# Changes to a nanobody designed against lipopolysaccharide kinase

The target is lipopolysaccharide kinase from Gammaproteobacteria: MDDFMAPEWRPVFEENGLGTFESLWSLEADWFEPPNHRRGGWSGVARVALQMPDGEQAFIFLKRQENHIRKTWRHPFRGEPTFRAEARNLRLLNTRGIAAPQMVCYAERRSSSGWKVILATLELEGYLPMDRLIEDWRQQDWSGARALRRALIPEVADLLRRFHALKQAHNALHAKHIFIDPDNRTACLIDLEKMRPRLTRHQAMLRDLDTLNRRTRYISRTDRLRFLLAYLEKNRLDPEARRIWKRLVKMQERKPRKR

The starting nanobody, numbered sequentially like the target: EVQLVESGGGVVQPGGSLRLSCAASGFTFSKYIMYWYRQAAGIERELIAAIDPGGKEYYVDSVKGRFTISRDNSENTMYLQMNSLRAEDTGLYYCARFSLKDTYRALRSSLFDSWGQGTLVTVSS

Structure prediction before any mutation:
């Protein structure tokens, strides 16, 4: 995958001294996610402030990895860097208008120790992981958050419906991988490393909705049903909706719901 | 209210020159990175040049050496001097500012909240 820097962002990166691979690779910043050592390599995420011309700051997540290789369908013998797969998926969603973090930089270099890879995305200001938002409601005022919970259902449902229309499965659709802006009532997908195509959008739907249902705590059965109906663009539980609901219930019985 | 008004377009022969202007109001112009985009018929808008608050210039390869971007912070105006014009330079030309709010929080198909009418450049023999 070729090097990429969003051309609108190049002046900002250069003014911050971050216009080159070496400057981004060697940047000392506090780890947001400390290096994870797997597959004979490492990967980590830093939150980096960029000084903006108007006196404000923008924040990026600078993902860096070294020799962090996974065999994939595209690269079955030698494998590929895991952030290369994420970068391809981010580009797809960014160009198709599916809400996800904006990719602003990607670069890779061969070294004596393997592949060095950089992936940078804009931080989503005002967004929280959905699992954290639900936990905050539970701890503070569950009943007082009801209107917001109900207003977010169609927003999340619309996001996932449009995503699955691309015949893509997220394959890690935990509540923590849906980011919510509660003030503007918008949603986006994060953590796209495991995203891959499926033969039909129905297959993608079943895969991801099963995971989401298992990985979302405290939400009532009634609200889960409201979500499914909003996703299917239906106003009642007709035979098709009932079949899909039953299928999701049956899938749950095979693997107990995680908290 | 932020306003960006493009002017200076027209019809020229290949090899000719035009100078475009972008008059800005409603914000502190001198603090912003400013951009020129163009849109040919049936094609998405494409970035062609940018200029930062300090006057550093950025160009895409297709216009580098032919176009010169500049700014006058005292007049709140950005310019695009286009030389050695070619047929493929035909299109609507738009100016834009770098908006952190729109870029940072926009999860929509457009990175900018509004576009003006643009200024039409036609290069024909």
């Amino acid at each position: 995958m070729d090097d990429f820097m969003a051309p609108e962002w190049r002046p900002v990166f250069e003014e911050n001294g971050l216009g080159t691979f070496e400057s981004l690779w060697s940047l000392e910043a506090d780890w947001f996610e400390p290096p994870n050592h797997r597959r004979g390599g490492w990967s980590g995420v830093a939150r980096v402030a960029l000084q903006m011309p108007d006196g404000e700051q923008a924040f990026i997540f600078l993902k860096r990895q070294e020799n962090h290789i996974r065999k994939t369908w595209r690269h079955p013998f030698r494998g590929e860097p895991t952030f290369r797969a994420e970068a391809r998926n981010l580009r797809l969603l960014n160009t198709r208008g599916i809400a996800a973090p904006q990719m602003v930089c990607y670069a890779e270099r061969r070294s004596s120790s393997g592949w060095k890879v950089i992936l940078a995305t804009l931080e989503l200001e005002g967004y929280l992981p959905m699992d954290r938002l639900i936990e905050d409601w539970r701890q503070q005022d569950w009943s007082g958050a009801r209107a917001l919970r109900r207003a977010l259902i169609p927003e999340v449902a619309d996001l996932l419906r449009r995503f699955h229309a691309l015949k893509q499965a997220h394959n890690a659709l935990h509540a923590k991988h849906i980011f919510i802006d509660p003030d503007n009532r918008t949603a986006c997908l994060i953590d796209l490393e495991k995203m891959r195509p499926r033969l039909t959008r129905h297959q993608a739907m079943l895969r991801d909705l099963d995971t989401l249902n298992r990985r979302t705590r405290y939400i009532s059965r009634t609200d889960r049903l409201r979500f499914l109906l909003a996703y299917l663009e239906k106003n009642r539980l007709d035979p098709e909706a009932r079949r899909i609901w039953k299928r999701l219930v049956k899938m749950q019985e095979r693997k107990p719901r995680k908290r | 209210e932020v306003q960006l008004v493009e002017s200076g377009g027209g019809v020229v022969q290949p090899g000719g020159s035009l100078r475009l202007s972008c008059a800005a109001s409603g914000f502190t112009f001198s603090k912003y990175i400013m951009y020129w985009y163009r849109q040919a018929a049936g094609i998405e808008r494409e970035l062609i040049a940018a200029i930062d608050p300090g006057g550093k210039e950025y160009y895409v390869d297709s216009v580098k050496g032919r176009f010169t971007i500049s700014r006058d912070n005292s007049e709140n105006t950005m310019y695009l001097q286009m030389n050695s014009l070619r047929a493929e330079d035909t299109g609507l030309y738009y100016c834009a500012r770098f908006s952190l709010k729109d870029t940072y929080r926009a999860l929509r198909s457009s990175l900018f909240d509004s576009w003006g009418q643009g200024t039409l450049v036609t290069v024909s023999s």

Every structure and outcome here is a computed prediction, and none rests on a binding measurement.

## I33L

The first candidate puts leucine in place of I33 in the nanobody's CDR1, which rests against the target's P11 and P53. Incorporating I33L is predicted to boost affinity, so this becomes the current lead.

Leucine touches the same prolines. Elsewhere, nanobody K56 moves its salt bridge from target E14 to E15, and nanobody R108 gains a hydrogen bond to the backbone of target E125. Any benefit may come from these adjustments, since the local contacts do not explain it.

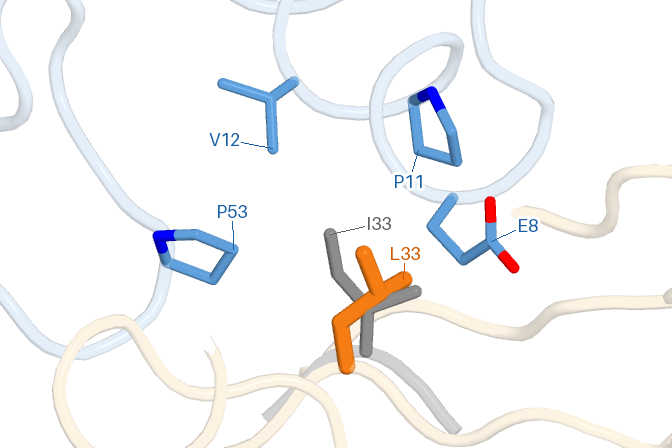
I33L, with the old side chain in gray, the new one in orange, and target residues E8, P11, V12 and P53 in blue. Here and below, any dashes link polar atoms that lie close in one sampled model; the discussion ignores those that don't recur across predictions.

## L107D

Nanobody L107, in CDR3, has no persistent contact with the target in the current lead. Here it becomes aspartate. The predicted outcome of L107D for engagement of the target is a loss, and leucine stays.

Aspartate finds no lasting partner either. The nanobody shifts, bringing its A106 against target A99, while its R108 loses contact with target E125, D181 and N184. A negative charge here may disturb the loop arrangement that positions R108.

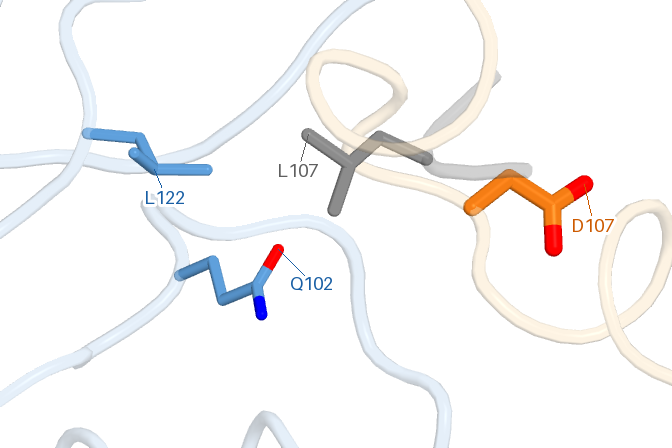
L107D shown with target residues Q102 and L122.

## F98W

F98 in the nanobody's CDR3 nestles among target E8, W9, V12 and M52, and this candidate enlarges it to tryptophan. The computed verdict on F98W is that it strongly destabilizes binding, so it is dropped.

No reliable binding arrangement emerges, leaving no new contacts to inspect. Plausibly, this largely hydrophobic patch has room for a phenyl ring but not for the bulkier indole.

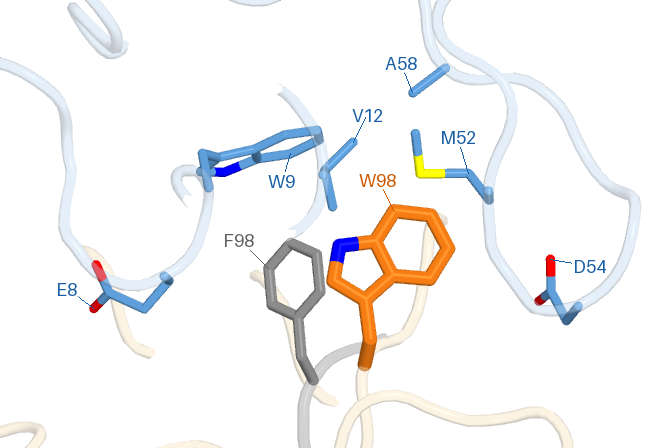
F98W with target residues E8, W9, V12, M52, D54 and A58.

## Y104R

Arginine replaces nanobody Y104, a CDR3 residue lying against target L122 and E125. It seems that Y104R, when placed in the current lead, is unfavorable to predicted binding. Tyrosine stays.

Arginine still touches target E125 and forms a salt bridge with D183, but leaves L122. The nanobody shifts, its F98 loses target E8, and its R108 loses its bonds to target E125 and D181. The new charge pair apparently cannot pay for that disruption.

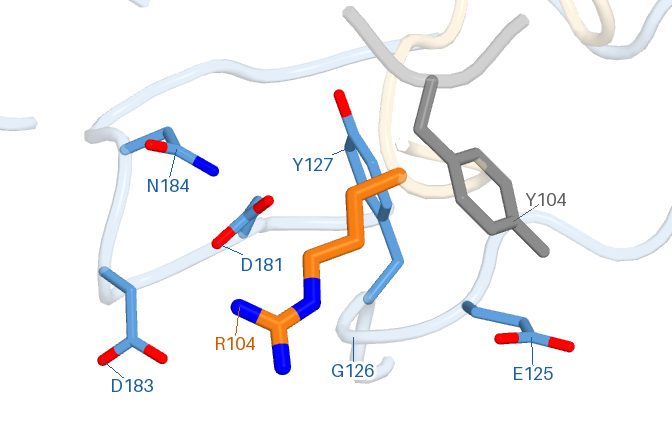
Y104R, with the old nanobody laid onto the new pose, alongside target residues E125, Y127, D181, D183 and N184.

## Y58L

In CDR2, nanobody Y58 sits against target P11. This candidate trades it for leucine. Incorporating Y58L is expected to reduce affinity sharply, and the change is not kept.

Leucine still touches target P11 and also reaches R10, so the contacts do not account for such a large loss. One possibility is that a flat aromatic face suits the proline ring much better than a branched side chain does.

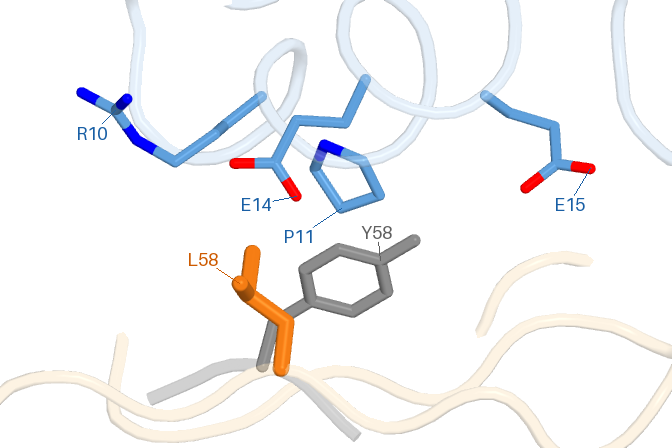
Y58L with target residues R10, P11, E14 and E15.

## L107N

Nanobody L107, still without a consistent target partner, now becomes asparagine, which is polar but uncharged. For engagement of the target, the modelled outcome of L107N is a large loss. The current lead stands.

The nanobody cannot be placed on the target with confidence. Since asparagine and aspartate both do poorly, negative charge cannot be the whole explanation. More likely, leucine's hydrophobic bulk helps CDR3 hold its shape.

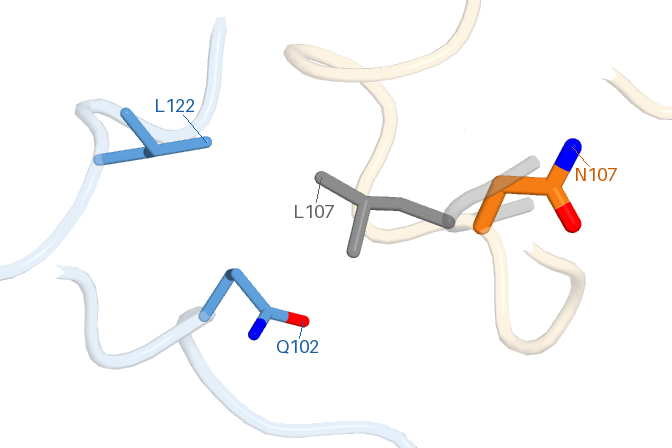
L107N shown with target residues Q102 and L122.

## Y104K

This candidate puts lysine at nanobody position 104, where tyrosine leans on target L122 and E125. The prediction for Y104K is a strong destabilization of binding, and it is set aside.

There is no dependable model of the complex to read contacts from. Taken with arginine, the result suggests that a long, positively charged side chain fits badly here, despite the acidic target residues nearby.

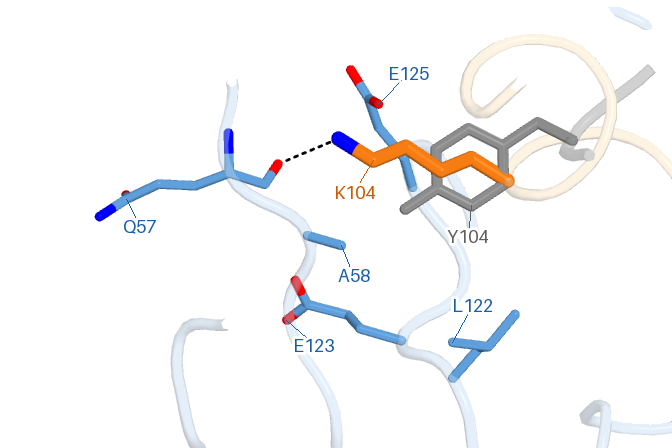
Y104K with target residues Q57, A58, L122, E123 and E125.

## T103Y

T103 in the nanobody's CDR3 only grazes target Q102 and L122, and here it becomes tyrosine. Placed in the current lead, T103Y appears favorable to predicted binding, and it is carried forward with I33L.

Tyrosine settles against target W9 and L122, and neighboring nanobody Y104 gains a hydrogen bond to the backbone of target E123. Target E8 loses its hydrogen bond with nanobody Y37 and its contact with nanobody F98. The gain could reflect the added packing, or a loop that sits better without the beta-branched threonine.

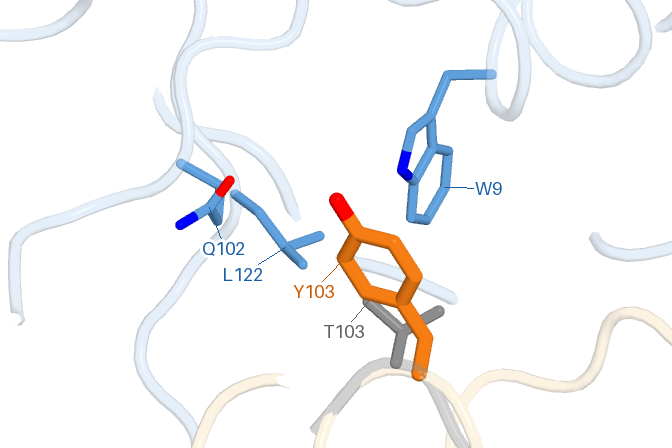
T103Y with target residues W9, Q102 and L122.

## D52I

Nanobody D52, in CDR2, holds its negative charge close to that of target E15. This candidate substitutes isoleucine. Incorporating D52I is predicted to raise affinity, and it joins the current lead.

Isoleucine rests against target E15, while nanobody L33 loses touch with target P53. The likely benefit is relief of charge repulsion, perhaps helped by a nonpolar surface that can lie along the glutamate's carbon chain.

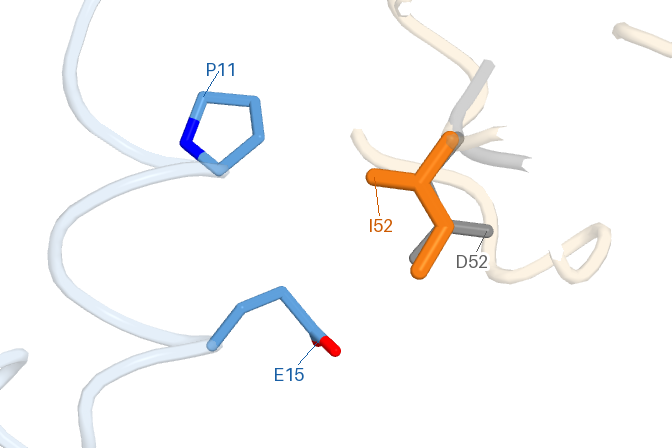
D52I with target residues P11 and E15.

## K56Y

Tyrosine replaces nanobody K56, the CDR2 residue that forms a salt bridge with target E15. The computed outcome of K56Y is weaker engagement of the target, so lysine stays.

Tyrosine touches and hydrogen bonds to target E14. Nearby, nanobody Y58 picks up target R10 but loses its contact with E14 and its hydrogen bond to E15. The new interactions probably do not make up for giving up the charge pair and unsettling Y58.

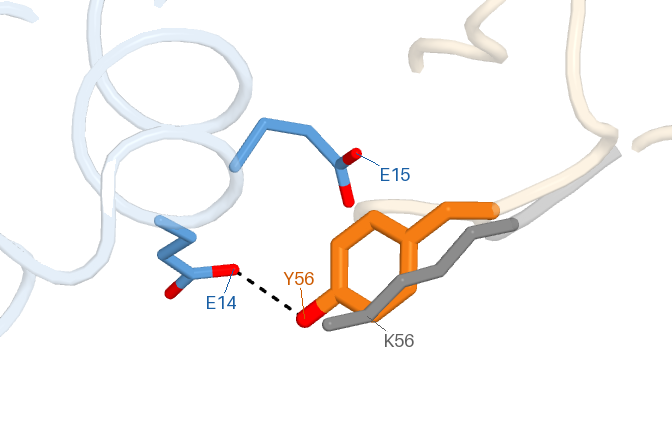
K56Y with target residues E14 and E15.

## L33I

Nanobody L33 now touches only target P11, and this candidate returns it to isoleucine. The verdict on L33I is neutral for predicted binding, and the current lead keeps leucine.

Isoleucine contacts target P53 instead, apparently an even trade of one proline for another. Leucine's earlier advantage may depend on its surroundings, which now include T103Y and D52I.

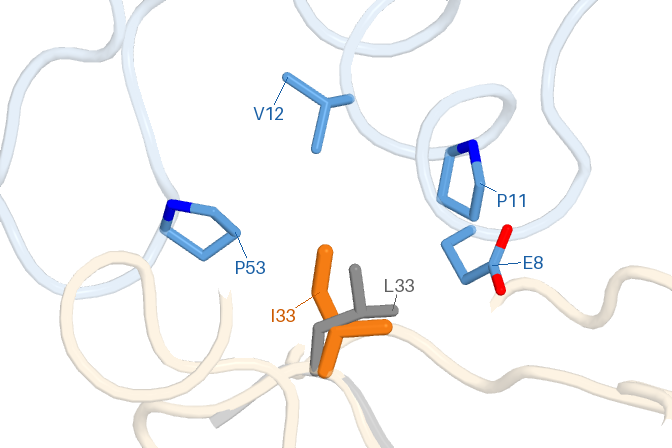
L33I with target residues E8, P11, V12 and P53.

## Y103A

In the current lead, nanobody Y103 hydrogen bonds to target W9 and lies against W9, Q102 and L122. Here it is trimmed to alanine. It seems that Y103A is of little consequence for modelled binding, and tyrosine is retained.

Alanine only brushes those residues, and nanobody Y104 and R108 lose their hydrogen bonds to the target backbone at E123 and E125, respectively. That so much can go at little cost suggests that T103Y owes more to removing threonine than to adding the ring.

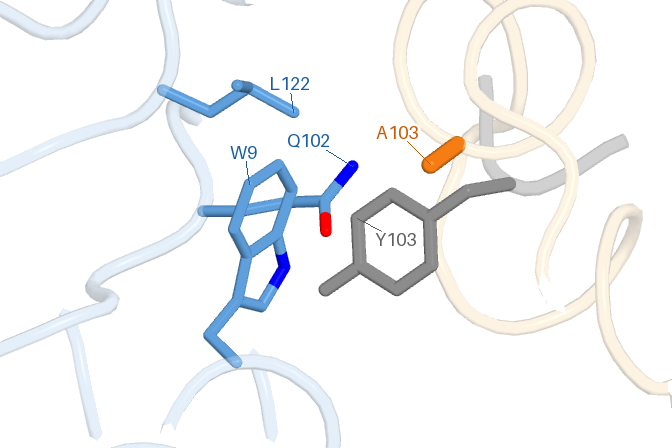
Y103A with target residues W9, Q102 and L122.

## Y104F

This change removes the hydroxyl from nanobody Y104, a residue that touches target L122 and E125 and hydrogen bonds to the backbone of E123. Incorporating Y104F is not expected to alter affinity appreciably, so the current lead is unchanged.

Phenylalanine keeps only the contact with target L122. The hydroxyl seems dispensable, perhaps because a hydrogen bond across the interface largely replaces one to water.

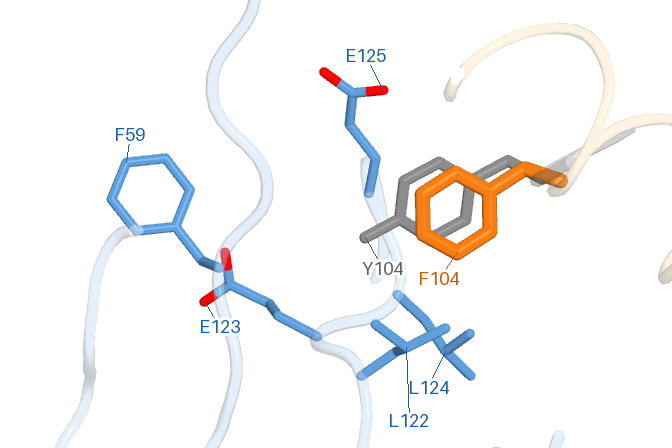
Y104F with target residues F59, L122, E123, L124 and E125.

## L33F

Back in CDR1, phenylalanine replaces nanobody L33, whose partner is target P11. The predicted outcome of L33F for target engagement is essentially no change, and leucine stays.

The ring reaches target P11, V12 and P53, and nanobody F98 regains target E8. The position appears to accept several hydrophobic shapes without rewarding the extra contact.

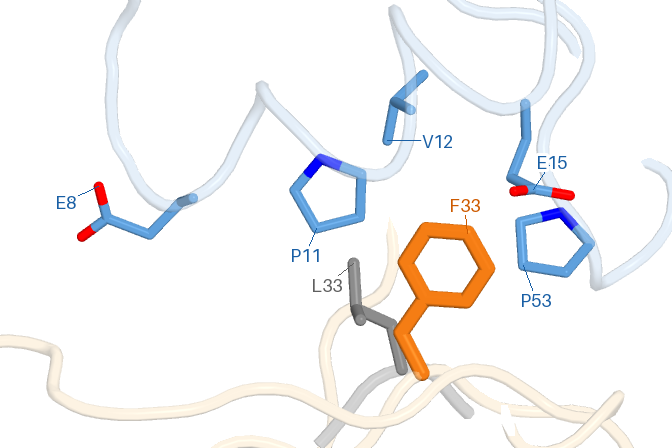
L33F with target residues E8, P11, V12, E15 and P53.

## Y104I

Isoleucine replaces nanobody Y104, removing the aromatic residue that contacts target L122, E125 and the E123 backbone. The computed verdict on Y104I is neutral for binding, and it is not carried forward.

Isoleucine makes no lasting contact with the target, and nanobody R108 loses its hydrogen bond to target E125. Meanwhile, nanobody L33 gains target P53 and nanobody Y103 gains target E8, which may compensate. Avoiding positive charge seems to matter more at position 104 than keeping a ring.

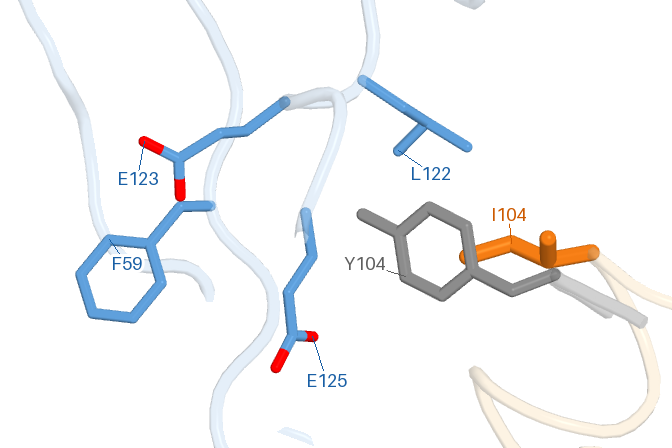
Y104I with target residues F59, L122, E123 and E125.

## I33L/D52I/T103Y

The best design overall carries I33L/D52I/T103Y. It is predicted to bind far better than the starting nanobody, with moderate confidence in the modelled interface.

Its sequence is: EVQLVESGGGVVQPGGSLRLSCAASGFTFSKYLMYWYRQAAGIERELIAAIIPGGKEYYVDSVKGRFTISRDNSENTMYLQMNSLRAEDTGLYYCARFSLKDYYRALRSSLFDSWGQGTLVTVSS

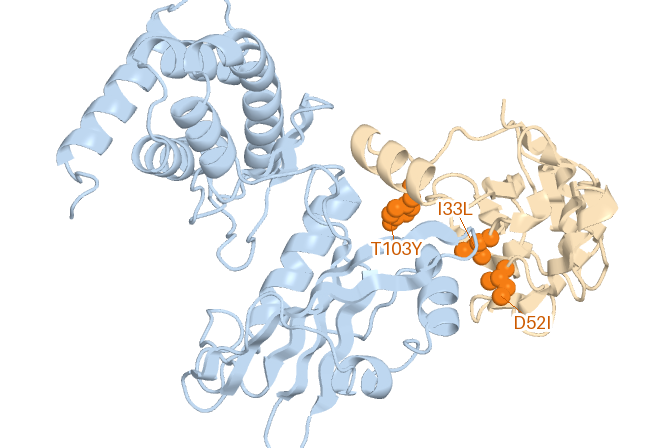
The whole final complex, with the target in pale blue, the nanobody in pale orange, and the I33L/D52I/T103Y side chains as orange spheres.

## What this target wants from a binder

The predictions favor a nanobody that covers the target's helical stretch from P7 to E15. Nanobody F98 against target W9 and M52, and Y58 against target P11, look central: avoid tryptophan at 98 and leucine at 58. Facing the target's acidic E15, the favored pairing is a nonpolar residue at nanobody position 52 and lysine at 56. Nanobody Y35, Y37 and L47 meet target E8, and R108 pairs with target D181, though no candidate tests them directly.

Elsewhere on the nanobody, the predictions favor leucine over small polar residues at 107, even when it makes little contact. Position 104 accepts tyrosine, phenylalanine or isoleucine but does poorly with arginine or lysine. Position 103 does about equally well with tyrosine or alanine, with threonine less favored, and position 33 accommodates leucine, isoleucine or phenylalanine once the other changes are in place.